The target is D-glycerate 2-kinase from Methylobacteriaceae, possibly a single domain of it.

Target sequence: MTGPRYVEEHTAQWRGVSLRIQWEPRFLNTNALAQPGHLQIESTAPRRAPLPITETGYLSWFTAPALVQESGGPVAFVLQWLDAEASGPAWAQAEGDRQQLTLFG

Starting binder: DEVEEFIKFLNEHGEGVAQLLFRANYAILRGDKKKARLLKKVAEELLKRVDDEKDKEGLRFAINDLSEFLN

Here is the predicted structure of the unmutated complex.
Amino acid sequence: MTGPRYVEEHTAQWRGVSLRIQWEPRFLNTNALAQPGHLQIESTAPRRAPLPITETGYLSWFTAPALVQESGGPVAFVLQWLDAEASGPAWAQAEGDRQQLTLFG
Amino acid sequence: DEVEEFIKFLNEHGEGVAQLLFRANYAILRGDKKKARLLKKVAEELLKRVDDEKDKEGLRFAINDLSEFLN
């Protein structure tokens, strides 16, 4: 990270997975009506562990800062998003598959 | 040319790069590979035309994200 801008650095835990969350609330220099905020979300322990929002354990995501603020900040936003996606059938199937491989492996 | 038509659309709304960044994320979320291919080409062309360093950074993130999704 270089230059005069600010990127918030956060850590969190989600269901035993450690996360690094970077949040840049005003990503562009524009006066656009829909100014993007930028999230970078990474599993750090286990390193690059899959999440309901990313199979590779890293996600770059542009979103409205107002939505993040309404959730109570970037950590709350990400944890709520993870919980919501973990309820879907795709995540339940992927989690079951990973557990089967552990039993056989 | 579909790329030029989309760039014209973005310019008419005055929020071209910001709109592109949100639309790229949405295409990935929806699994829409056809739209993702178009948006990647649009982002690559815009990267040649913009001067602002933060616009360039955003376009580079979008191109990388779309590339990973498409591969």
């Amino acid at each position: 990270m270089t230059g005069p801008r600010y990127v918030e650095e956060h850590t969190a835990q989600w269901r035993g997975v450690s996360l690094r969350i970077q949040w840049e609330p005003r990503f562009l220099n524009t006066n656009a009506l829909a100014q993007p905020g930028h999230l970078q979300i990474e599993s750090t322990a286990p390193r690059r562990a899959p999440l309901p929002i990313t199979e590779t354990g890293y996600l770059s995501w542009f979103t409205a800062p107002a939505l993040v603020q309404e959730s109570g900040g970037p950590v709350a936003f990400v944890l709520q998003w993870l919980d919501a996606e973990a309820s879907g059938p795709a995540w339940a199937q992927a989690e079951g598959d990973r557990q089967q491989l552990t039993l056989f492996g | 040319d579909e790329v030029e038509e989309f760039i014209k659309f973005l310019n008419e709304h005055g929020e071209g790069v910001a709109q592109l960044l949100f639309r790229a994320n949405y295409a990935i979320l929806r699994g829409d590979k056809k739209k993702a291919r178009l948006l990647k080409k649009v982002a690559e062309e815009l990267l040649k035309r913009v001067d602002d360093e933060k616009d360039k950074e955003g376009l580079r993130f979008a191109i990388n994200d779309l590339s990973e999704f498409l591969n």

All structures and binding effects described here come from computation, and none has been measured.

## Round 1: D52E and G58S

What do D52E and G58S do to the starting binder, our first reference?

Prediction: The pair is expected to strongly destabilize the complex. Binder D52 hydrogen-bonds to target N29 from a loop, while G58 in helix 4 just grazes target F27 and F62. Glycine may leave room for those rings, but the variant has no reliable placement to confirm this.

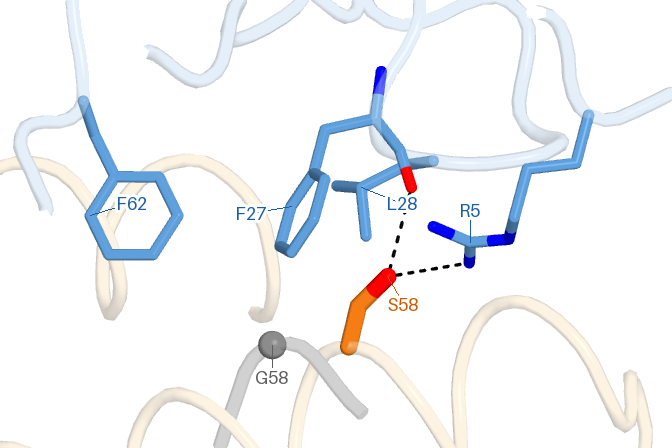
G58S near target F27, L28 and F62, with the old residue in gray, the new one in orange and the target in blue. Here and below, any dashes link polar atoms that lie close in one sampled model; only those that persist from model to model count as bonds in the text.

## Round 2: L21Y and K54H

How does the binder fare with two ring side chains, L21Y and K54H?

Prediction: A large destabilization is computed, with no dependable binding geometry. In the reference, L21 in helix 2 rests against target L28 and F62. Binder K54 in helix 4 forms a salt bridge with target E24 and a hydrogen bond to the F27 backbone. Tyrosine may crowd the first site, and the shorter, mostly neutral histidine may not replace lysine at the second.

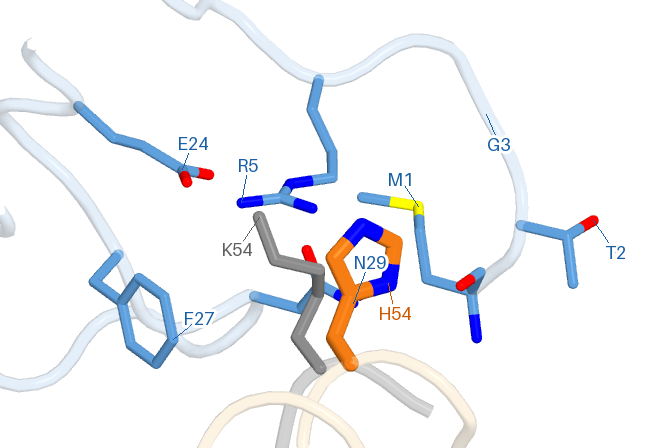
K54H beside target R5, E24, F27 and N29.

## Round 3: L21I and E57P

What happens when L21I is paired with E57P?

Prediction: These substitutions are predicted to destabilize the complex severely, leaving the binder's position uncertain. Binder E57 pairs with target R5 and leans on F27. Proline removes that charge and probably distorts helix 4, so the effect of isoleucine's different branching is hard to judge.

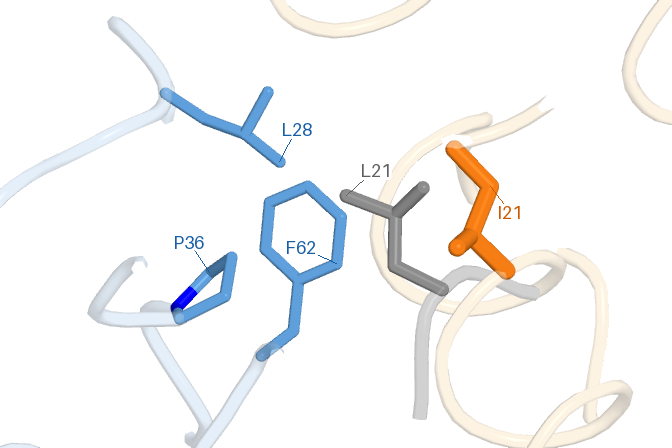
L21I overlaid on the reference pose, near target L28, P36 and F62.

## Round 4: K54R and D65N

What comes of making K54R and D65N together in helix 4?

Prediction: The pair is predicted to stabilize the complex and becomes the reference. Binder R54 keeps the salt bridge to target E24 and the bond to the F27 backbone, still close to the positive R5. Binder N65 bonds to the backbone of target S60, the residue D65 also engaged.

Elsewhere, binder L21 gains contact with target P36 and binder I28 with target W61, while binder F61 loses target Q40. A subtly better fit is plausible, but neither substitution can be credited alone.

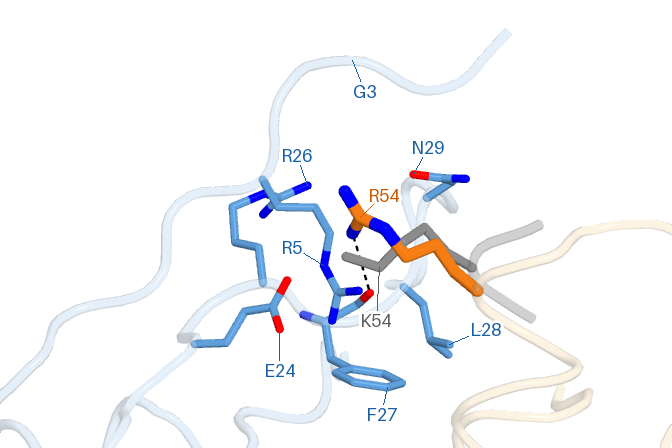
K54R among target R5, E24, F27, L28 and N29.

## Round 5: A18T and R54Q

How does the new reference respond to A18T and R54Q?

Prediction: The complex is expected to be much less stable, and no clear docking arrangement emerges. Binder A18 in helix 2 sits against target P36, where threonine may be too bulky. Glutamine at 54 can donate hydrogen bonds but has no charge to pair with target E24.

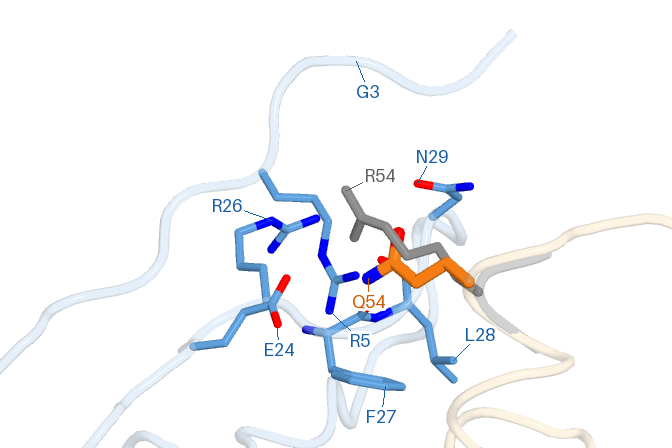
R54Q overlaid on the reference pose, near target R5, E24 and F27.

## Round 6: L29Y and F61Q

What if the binder gains one aromatic ring and gives up another, through L29Y and F61Q?

Prediction: This trade is predicted to greatly destabilize the complex. Binder L29 in helix 2 touches target W61, whereas Y29 makes no lasting contact. Binder F61 in helix 4 spans target F27, H38, S60 and F62, while Q61 packs only against F62 and bonds to S60. That bond seems a poor return for the lost packing.

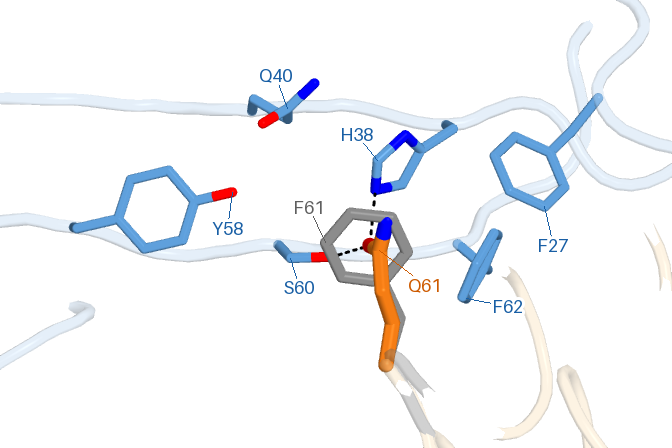
F61Q facing target F27, H38, S60 and F62.

## Round 7: A18K and R54H

What is the effect of A18K combined with R54H?

Prediction: Strong destabilization is expected, without a trustworthy pose. Lysine puts a long, charged chain where the binder's alanine meets target P36. Histidine probably gives up the salt bridge to target E24, and either change could be responsible.

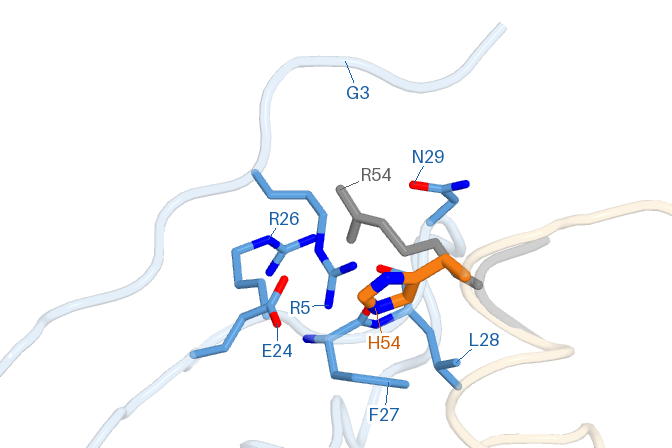
R54H overlaid on the reference pose, beside target R5, E24 and F27.

## Round 8: K8R and N25S

Where do K8R and N25S take the design?

Prediction: Together they are computed to stabilize the complex, and both carry forward. Binder position 8, in helix 1, has no persistent target contact before or after. In helix 2, S25 does what N25 did, touching target W61 and bonding to the F62 backbone. Serine may fit this close approach more easily, though the contacts do not explain the gain.

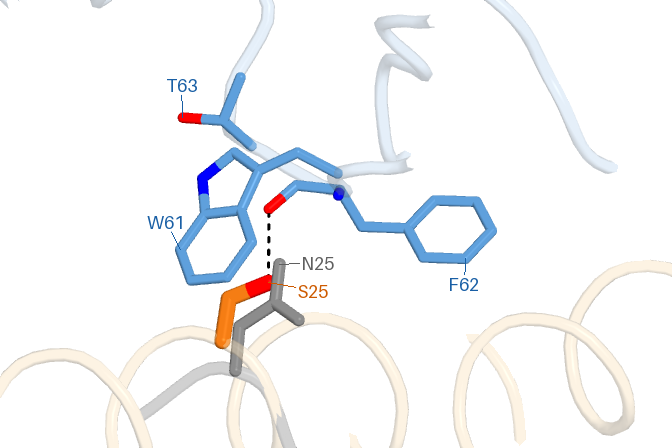
N25S next to target W61, F62 and T63.

## Round 9: V17L and L21Q

How do V17L and L21Q, a turn apart on helix 2, affect binding?

Prediction: They are predicted to destabilize the complex sharply, and the binder cannot be placed with confidence. Both original residues touch target L28, and L21 also reaches target P36 and F62. Burying a polar amide in this oily patch is likely costly, and the larger residue at 17 may add crowding.

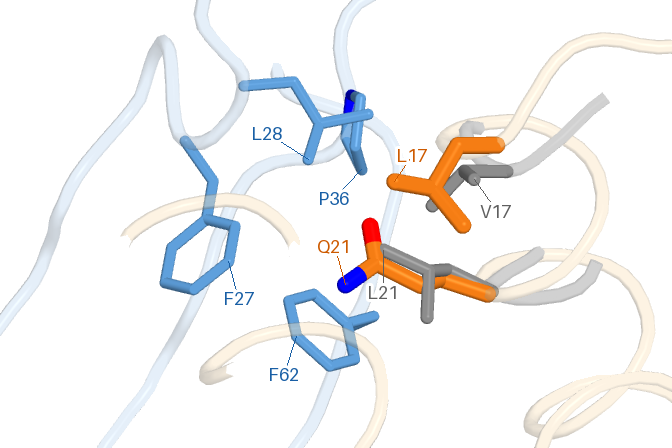
V17L and L21Q overlaid on the reference pose, near target F27, L28, P36 and F62.

## Round 10: F22W and D55Y

What follows from the larger side chains of F22W and D55Y?

Prediction: The modelled complex is heavily destabilized. Binder F22 in helix 2 nestles among target A34, Q35, P36, T63 and A64, but W22 keeps only Q35 and P36. Binder Y55 in helix 4 packs against target L28 and T30, where D55 only brushed L28.

Meanwhile, binder D52 and R54 lose hold of target N29, and binder E57 loses its salt bridge to target R5. The added bulk appears to disturb more than it supplies.

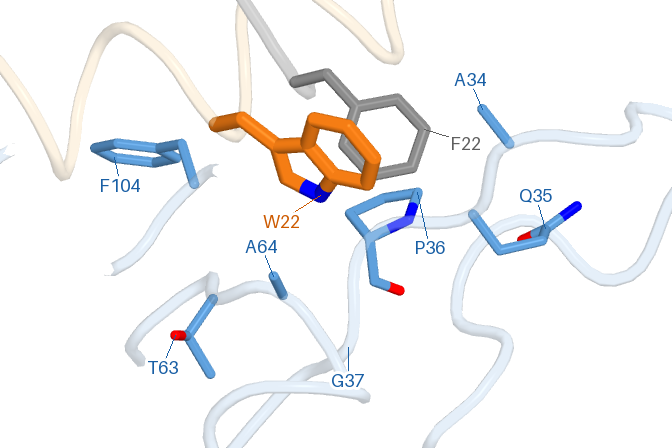
F22W among target A34, Q35, P36, T63 and A64.

## Round 11: F22W and R54Q

What if F22W comes with R54Q instead?

Prediction: This pairing is also predicted to strongly destabilize the complex. Binder W22 again misses target T63 and A64, suggesting that phenylalanine has the more suitable shape. Binder Q54 retains the bond to the target F27 backbone but loses the E24 salt bridge, so both sites may contribute.

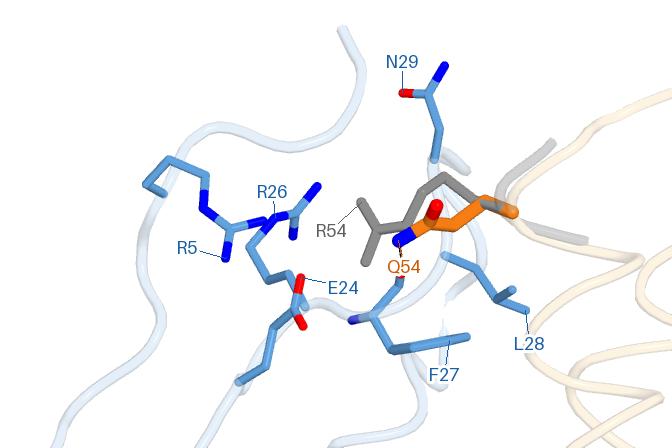
R54Q beside target R5, E24, F27 and N29.

## Round 12: L21V and G58I

How does the complex respond to a smaller residue with L21V and a larger one with G58I?

Prediction: A major loss of stability is computed, with no settled binding mode. Valine may fall short of target L28, P36 and F62. Isoleucine adds a branched chain where the binder's glycine lies close to target F27 and F62, which fits the crowding proposed in round 1.

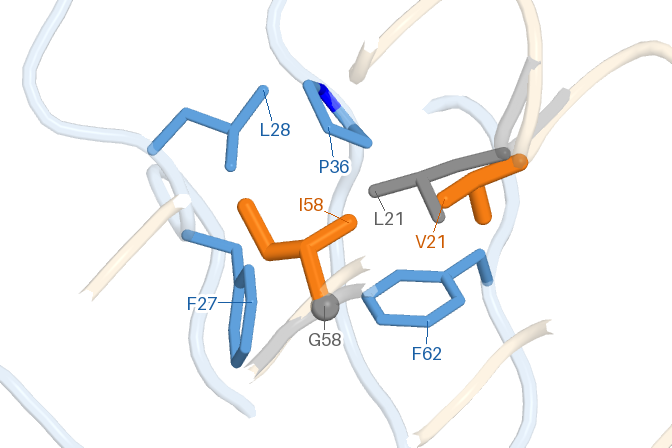
L21V and G58I overlaid on the reference pose, near target F27, L28, P36 and F62.

## Round 13: R54H and N65D

What does R54H do alongside N65D, which restores the starting aspartate?

Prediction: The pair is expected to destabilize the complex, though less than the earlier histidine variants. Binder H54 still bonds to the target F27 backbone but forms no salt bridge with E24. Binder D65 touches and bonds to target S60 without asparagine's backbone bond. Binder L21 also loses target P36 and binder F61 regains target Q40, partly undoing the shifts of round 4.

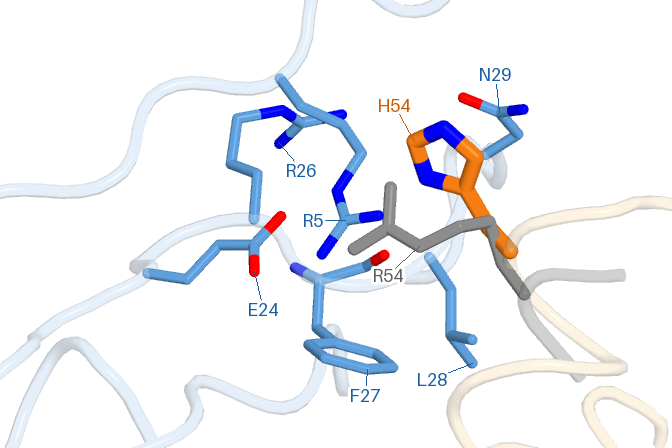
R54H among target R5, E24, F27, L28 and N29.

## Round 14: L21R and F61Y

What happens when L21R and F61Y add polar groups to the binder?

Prediction: The complex is predicted to be greatly destabilized, and its geometry is unresolved. Arginine brings a charge to the nonpolar patch of target L28, P36 and F62. Tyrosine keeps the ring at binder position 61, but its hydroxyl may lack room near target H38 and S60.

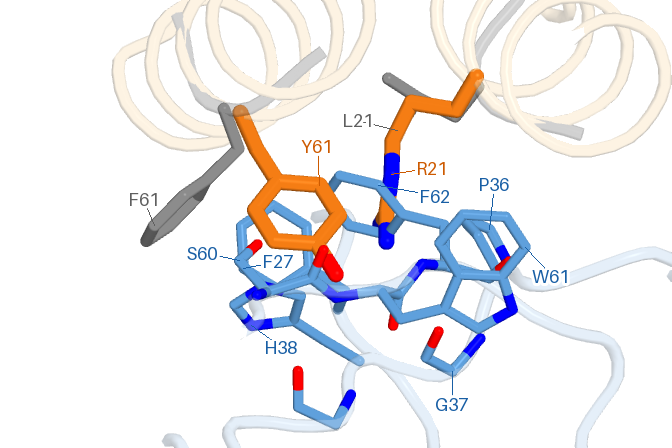
L21R and F61Y overlaid on the reference pose, near target F27, P36, H38, S60 and F62.

## Round 15: D52E and F61N

How does D52E fare in the company of F61N?

Prediction: These substitutions are computed to destabilize the complex. Binder E52 keeps the hydrogen bond to target N29 and adds packing there. Binder N61 touches only target F62, giving up F27, H38 and S60. The missing ring is the likelier cause, although the pair does not isolate it.

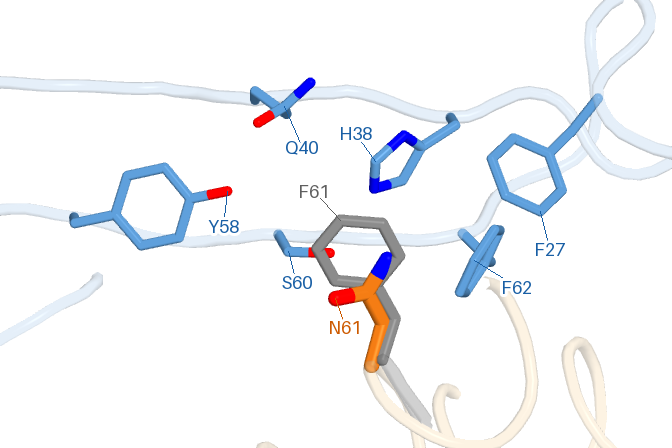
F61N facing target F27, H38, S60 and F62.

## Round 16: E57Y and A62Y

What do two tyrosines on helix 4, E57Y and A62Y, bring?

Prediction: They are expected to destabilize the complex severely, with no convincing placement of the binder. E57Y removes the charge that pairs with target R5. Binder A62 only skims target F62, and the gap there may be too small for a ring.

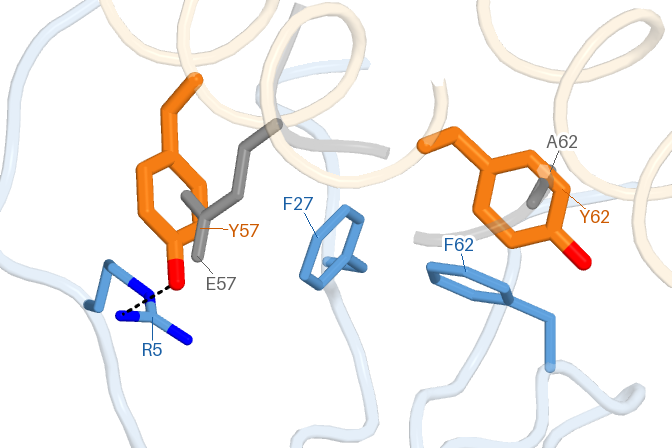
E57Y and A62Y near target R5, F27 and F62.

## Round 17: S25V and I28V

What results from two valines on helix 2, S25V and I28V?

Prediction: A large destabilization is predicted, and the binder shifts. Its V28 still touches target W61, but V25 loses that contact and packs against target F62 without the backbone hydrogen bond. Binder F22 also slips off target A34, Q35 and T63. Valine's side chain cannot hydrogen-bond, so the helix may have lost an anchor.

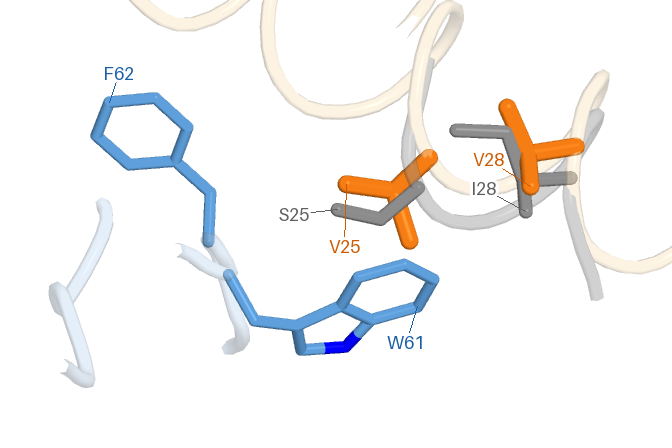
S25V and I28V beside target W61 and F62.

## Round 18: S25V and N65L

And if S25V is combined with N65L?

Prediction: The combination is computed to strongly destabilize the complex, with the binder adopting another pose. Binder S25 and N65 bond to the backbone of target F62 and S60, respectively, while neither replacement keeps a consistent contact. These polar links plausibly align the binder along that target strand.

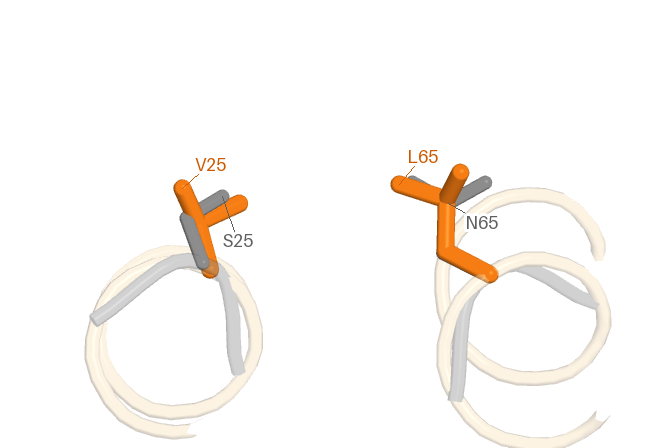
S25V and N65L with the reference binder overlaid on the new pose, and no target residue near enough to draw.

## Round 19: D1S and K35F

What do D1S at the binder's N-terminus and K35F in helix 3 change?

Prediction: They are predicted to stabilize the complex and join the reference. Neither position holds a contact with the target before or after. Binder N65 gains packing against target S60, but the contacts offer no direct explanation for the improvement.

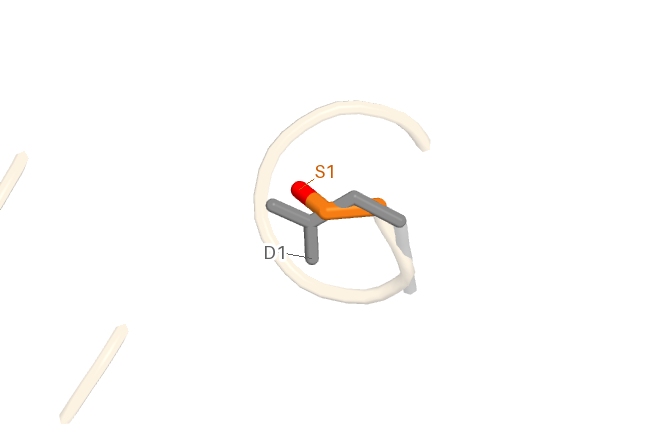
D1S, with no target residue near enough to draw.

## The resulting design

The best design is the round 19 variant, carrying D1S, K8R, N25S, K35F, K54R and D65N. Its complex is predicted to be far more stable than the starting one, with a confidently modelled interface.

Final binder: SEVEEFIRFLNEHGEGVAQLLFRASYAILRGDKKFARLLKKVAEELLKRVDDERDKEGLRFAINNLSEFLN

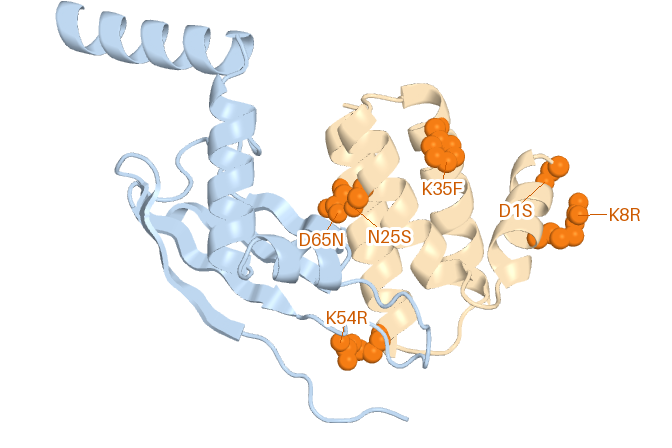
The whole final complex, with the target in pale blue, the binder in pale orange and the side chains that differ from the start as orange spheres.

## What this target wants

Because substitutions come in pairs here, preferences at single positions are inferences. The predictions favor a closely fitted hydrophobic face on binder helices 2 and 4. Leucine at 21 meets target L28, P36 and F62, phenylalanine at 22 reaches from the target's A34–P36 loop to T63 and A64, and phenylalanine at 61 covers target F27, H38 and F62. Binder V17, A18, I28 and L29 complete the nonpolar surface.

Around that face, the predictions favor specific polar links. Binder position 54 suits a long, positive side chain, arginine in the best design, that reaches both target E24 and the F27 backbone. Acidic residues at binder 57 and 52 engage target R5 and N29, respectively. Compact hydrogen-bonding residues at binder 25 and 65, here serine and asparagine, hold the backbone of the target's S60–F62 strand.

The predictions disfavor designs that replace binder L21, enlarge F22, remove the ring at 61, drop the charge at 54 or 57, or make 25 and 65 nonpolar. They also favor keeping binder A18, G58 and A62 small, since the target seems to leave little room there.